The target is a JAB domain-containing protein from Pseudomonadota. Its binding site spans a helix, a short strand and neighboring loops, mixing hydrophobic side chains with basic ones.

The target sequence: MTVRVPKEIVARTIDVLRRGGAVECEAVVLWLGRGPRGAERIEEAYRPDQIAEKDFFRIPPAAMKDLMAHLRRTRLQVVAQVHSHPGRAFHSEADDEWAIVRNRGALSLVVPRFGAGATVANFMDQTAMYRLSDDDMWIAVPDEDVPDVVEVA

The starting design, a 72-residue minibinder: MTLEELLAELQEAADTGDFRIFIQTALMIKALMKNSPDYSSDDISRHLDRIEELIDRMKAAGVEPFSSRPPR

Modelled complex:
Amino acid sequence: MTVRVPKEIVARTIDVLRRGGAVECEAVVLWLGRGPRGAERIEEAYRPDQIAEKDFFRIPPAAMKDLMAHLRRTRLQVVAQVHSHPGRAFHSEADDEWAIVRNRGALSLVVPRFGAGATVANFMDQTAMYRLSDDDMWIAVPDEDVPDVVEVA
Amino acid sequence: MTLEELLAELQEAADTGDFRIFIQTALMIKALMKNSPDYSSDDISRHLDRIEELIDRMKAAGVEPFSSRPPR
């Protein structure tokens, strides 16, 4: 099953992450979609209000309440989280344990260098992608399999 | 996990002030309900109302923001 993400959503995501990078801080964007699993099209790049930190981010209770209300109003669900690292793109033990999204089959994308080298065309090549297994483990998606999981349209 | 199990975990996280576990669990509950035909819109609304109420209580109690990393 392939998640379809429009180019404008990728561009928005890069913009948000780079704004964090401009102050040397990590940021997170949530990709929201509609419909049953396996037919997901991403409809929104949602930036929860967040407190920027050099090597992590914090989201206050008010911002999480806003997210829940937004999901309720729009009937969207969180399909993926996309966050930046100052350096290499990978899932640390902290990323594994402290990810926002934990529904089965959820995706986590990590963007290196605060998104500095990212373009819409190379975005998926730049990222490290993980999928949450039924056993609650983040499993790396091999580079050759990434186009089967997410398609930029 | 079943909805009943997730709701119990949600309440426990709220009671202990573990906002990370709370939010992770809340999003799992929402996803589970959205992906199942077994829940009426009234049931869904009731559970979402409860989640928002618990967030307000945790905020009033001064819980720490969600952090992408554990405390040092």

Every structure and binding outcome here is a computed prediction, with no assay behind it. Each round makes replacements in the incumbent, the best design so far. Residues belong to the binder unless marked as the target's.

Is it true that I51L makes a weaker binder? Yes, predicted binding is much weaker. Both isoleucine and leucine at this helix 3 position rest against target M68, but the variant loses the E52 salt bridge to target R72, along with packing by D56 and K59. Moving the side chain's branch point may unsettle the helix's fit.

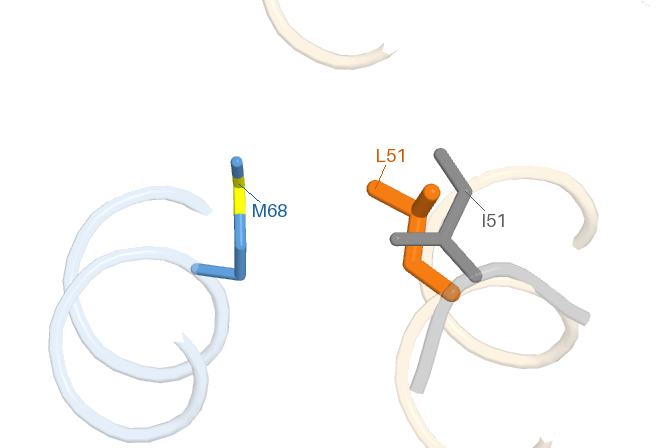
I51L beside target M68, with the old side chain gray, the new one orange and target residues blue. Each close-up shows one of several predicted models, with close polar atoms joined by dashes; the description keeps to bonds found in a majority of the models.

What happens to binding with I23Y+K34L? It is predicted to suffer badly. In helix 2, I23 sits against target M64, and K34 hydrogen-bonds to the backbone of target R75. The variant has no reliable pose, so crowding by tyrosine and loss of lysine's hydrogen bond are only possible explanations.

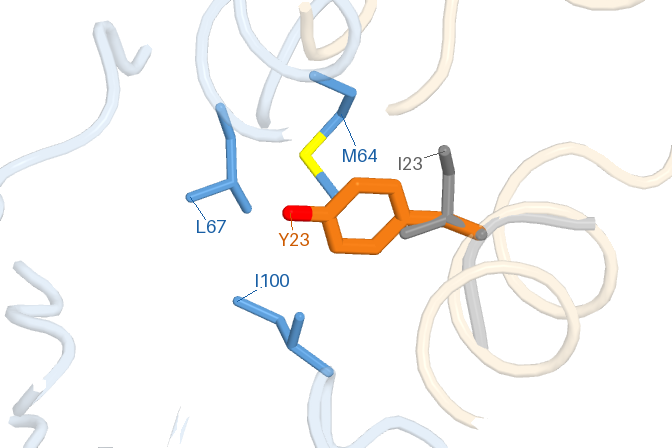
I23Y overlaid on the earlier design's pose, with target M64, L67 and I100.

Does S67D strengthen or weaken the complex? It greatly strengthens the modelled complex, giving a new incumbent. This loop position touches target R58 before and after. Elsewhere, I23, S45 and E52 gain contacts with target M68, R72 and K65 respectively, while P70 leaves target W98. A negative charge near arginine seems reasonable, but D67 forms no salt bridge, and its contacts do not explain so large a gain.

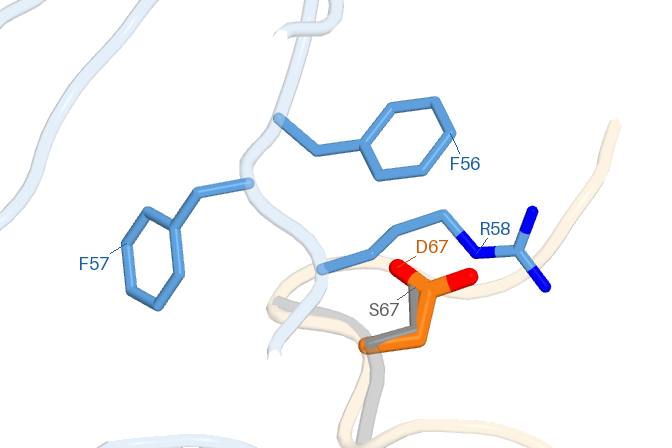
S67D with target F56, F57 and R58.

Relative to the incumbent, is R20M+E64D tighter or looser? Far looser, by prediction. R20 in helix 2 lies against target W98, and E64 in the loop pairs with target R58. Methionine removes a charge and aspartate shortens a reach. Either could matter, but the variant cannot be placed with confidence.

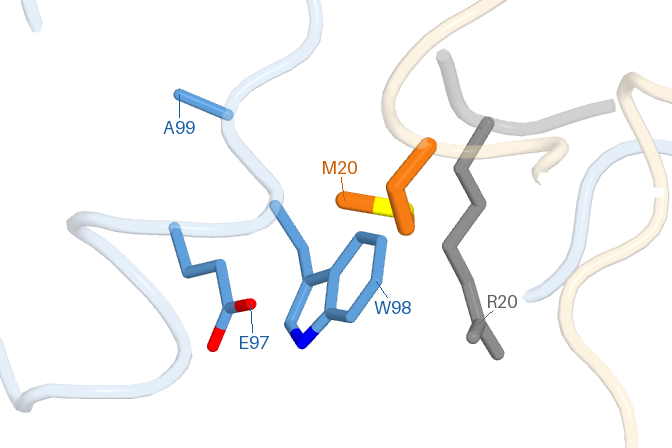
R20M overlaid on the earlier design's pose, with target E97, W98 and A99.

Is it true that A31I+R69I weakens binding? Yes, the predicted loss is large. A31 in helix 2 meets target N103, while R69 in the loop leans on target F56. Isoleucine may be too bulky for the first spot or too short for the second, though no dependable pose emerges to settle it.

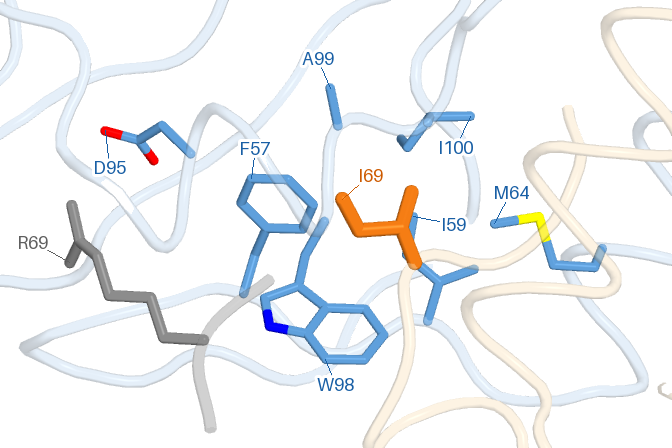
R69I overlaid on the earlier design's pose, with target residues including F57, I59 and W98.

How does binding fare with R20A+R72H? It is severely impaired in the prediction, again without a trustworthy pose. Alanine removes most of the side chain that meets target W98, whereas the binder's terminal R72 has no steady partner. Both variants replacing R20 fare badly, which suggests it matters, although neither tests it alone.

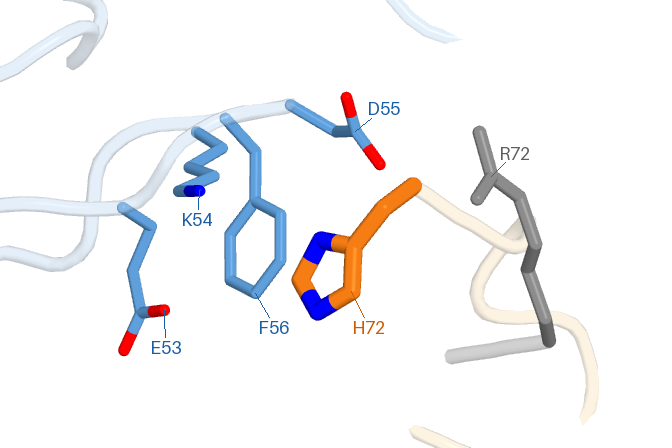
R72H overlaid on the earlier design's pose, with target E53, K54, D55 and F56.

Does N35D make the complex stronger or weaker? Weaker, as computed. This helix 2 position trades packing against target P36 for a salt bridge to target R37. Meanwhile, the contacts that I23, S45 and E52 gained with S67D disappear, so the new charge pair may come at the expense of fit along the target helix.

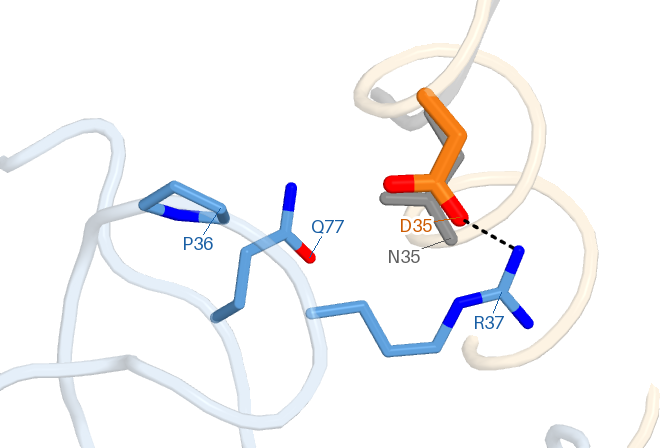
N35D with target P36, R37 and Q77.

Is S41D a tighter or looser binder than the incumbent? It is predicted to be tighter, and is carried forward. Serine at this helix 3 position only grazes target R75, whereas aspartate rests against it and forms a salt bridge. Complementing that positive charge is the likely benefit.

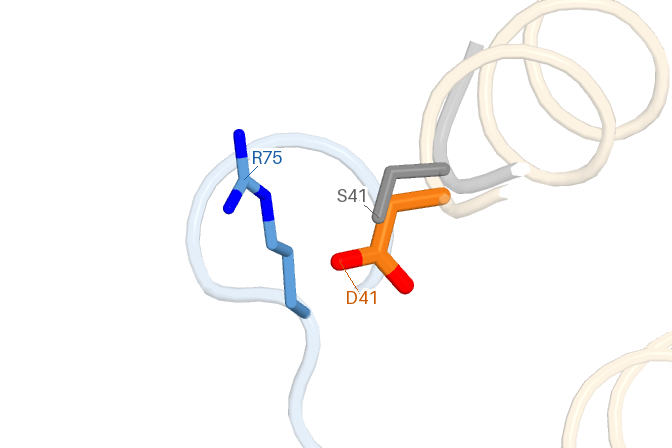
S41D with target R75.

Is it true that N35Q costs affinity? No, predicted binding hardly shifts, and the incumbent stays. N35 now lies against target R37, and glutamine does the same. One extra methylene in a neutral amide side chain seems to matter little here.

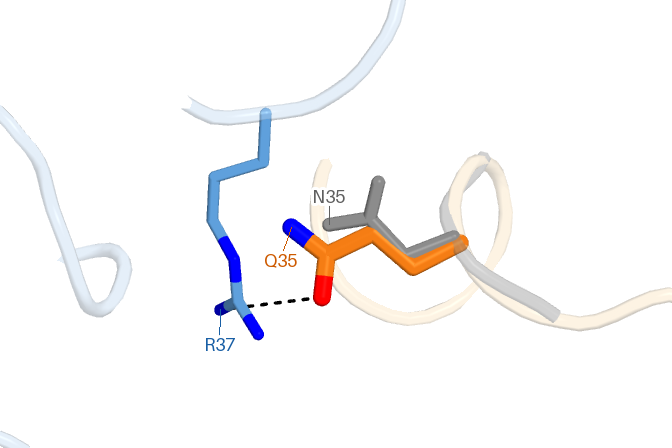
N35Q with target R37.

What is the effect of F19W+D41W? Predicted binding is impaired. In helix 2, W19 keeps phenylalanine's contacts with target P61 and M64, adding target P60 and a hydrogen bond to the backbone of target I59. W41 touches target R72 and R75 but gives up the salt bridge. Despite gains elsewhere, I23 and L27 both lose target M68. The missing charge or the altered packing may outweigh the additions.

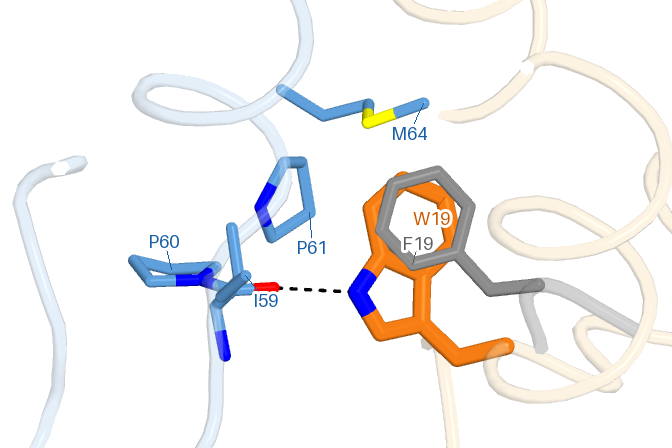
F19W with target I59, P60, P61 and M64.

Does F19L+P65E strengthen or weaken the complex? It sharply weakens the modelled complex. L19 still meets target P61 and M64, while loop position 65 keeps target P60 but loses target R58. Although some contacts form elsewhere, I23 and L27 again leave target M68, and K30 loses its hydrogen bond to target Q77. Phenylalanine's shape or proline's rigidity may help seat the binder, but this round cannot separate them.

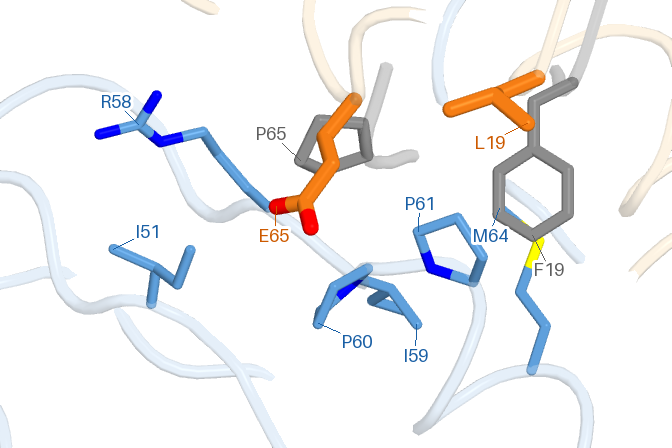
F19L+P65E with target residues including R58, P60, P61 and M64.

Against the incumbent, is I51T+E52M tighter or looser? Tighter in the prediction, so both helix 3 replacements are kept. T51 still touches target M68. M52 retains glutamate's packing against target K65, M68 and A69 but loses the salt bridge to target R72, which D49 now supplies. F66 also gains target W98. Methionine plausibly suits this largely nonpolar patch, though the credit belongs to the pair.

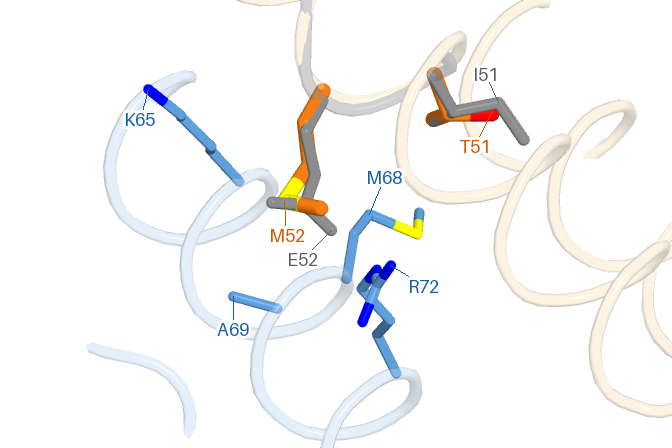
I51T+E52M with target K65, M68, A69 and R72.

Is it true that R69H makes a weaker binder? No, computed binding is about the same, and R69 stays. Arginine contacts target F56, while histidine contacts target A94 instead. This part of the loop may be able to swap one resting place for another.

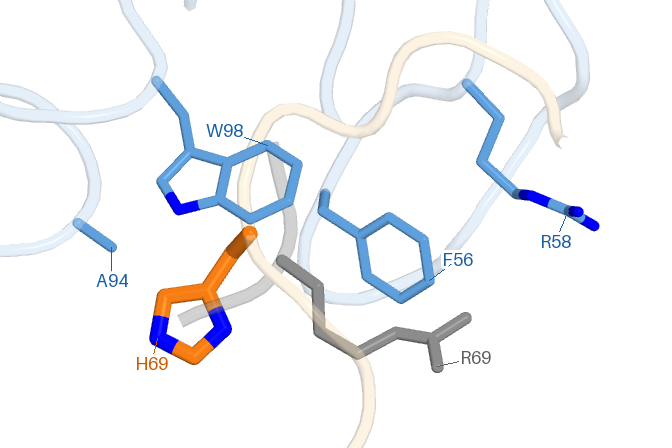
R69H with target F56, R58, A94 and W98.

How does binding respond to the reversal D67S? It is essentially unchanged in the prediction, so D67 remains. Aspartate now touches target F56, R58 and W98, and serine keeps only the tryptophan. P71 also gains target W98 as F66 loses it. The earlier advantage of aspartate apparently depends on the surrounding sequence, for reasons the contacts leave unclear.

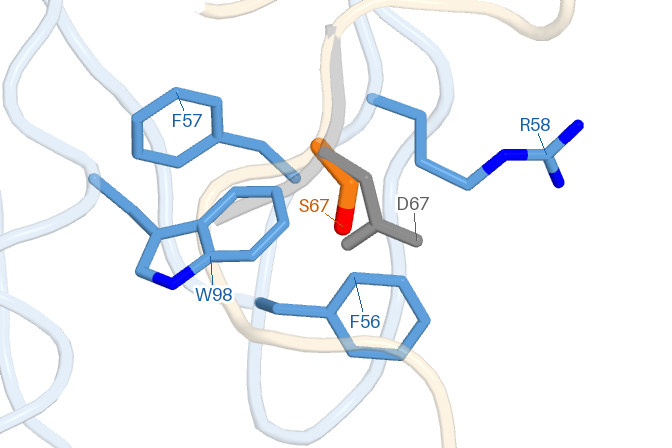
D67S with target F56, F57, R58 and W98.

Does K30L+I55Y strengthen or weaken binding? Predicted binding weakens greatly. K30 in helix 2 lies along target L71 and hydrogen-bonds to target Q77 and the backbone of target L76; leucine merely touches target Q77. In helix 3, Y55 gains a hydrogen bond to the backbone of target A62 but loses target M64, while K59 and V63 leave target P61. Lost polar anchoring and added bulk could both contribute.

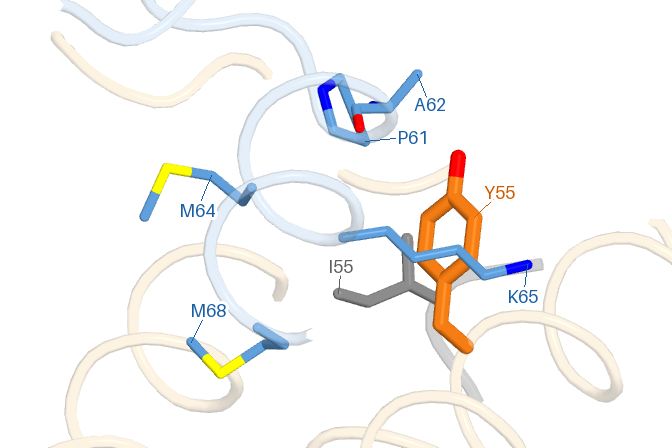
I55Y with target P61, A62, M64, K65 and M68.

Compared with the incumbent, is S45E tighter or looser? Neither: expected affinity is about equal, and S45 stays. Glutamate preserves this helix 3 position's contact with target R72 and adds salt bridges to target R72 and R75. Since D49 and D41 already pair with those arginines, more charge may be redundant.

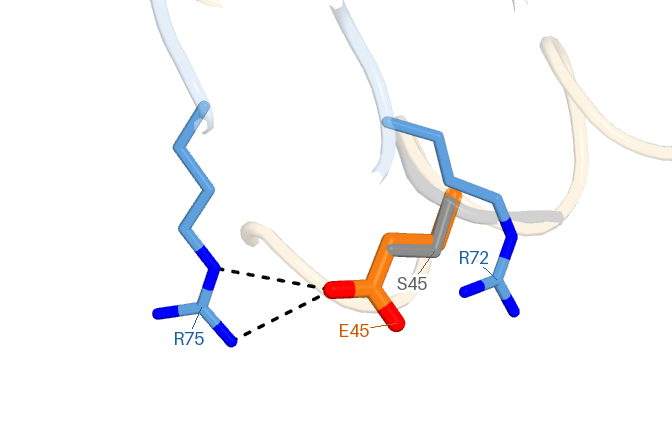
S45E with target R72 and R75.

The best design carries S41D+I51T+E52M+S67D and is predicted to bind far better than the start, with a confidently modelled interface.

Its sequence: MTLEELLAELQEAADTGDFRIFIQTALMIKALMKNSPDYSDDDISRHLDRTMELIDRMKAAGVEPFDSRPPR

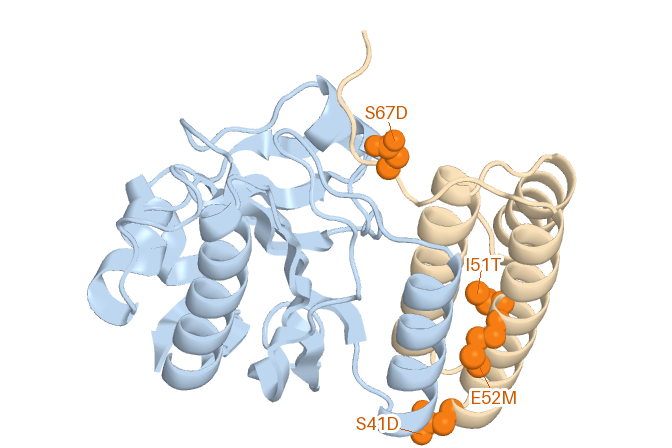
The whole final complex, with the target pale blue, the binder pale orange and side chains that differ from the start as orange spheres.

For this target, the predictions favor a closely fitted, mostly hydrophobic center: F19, I23, L27, T51, M52 and I55 covering target P61, M64 and M68. Around it, they favor acids at 41, 49 and 56 facing target R75, R72 and K65, an arginine at 20 beside target E97 and W98, and hydrogen-bonding side chains at 24 and 30. In the modelled loop, F66 supplies an aromatic ring, and F66 and S68 pair backbones with target I59 and F57. Positions 67 and 69 allow some latitude in the best design.

The predictions disfavor leucine at 51 and aspartate at 35. With less certainty, because the replacements come in pairs, they also argue against larger aromatics at 19, 23 and 55 and against giving up R20, K30 or P65. They favor an added salt bridge where it engages an unpaired target charge and leaves the central packing intact.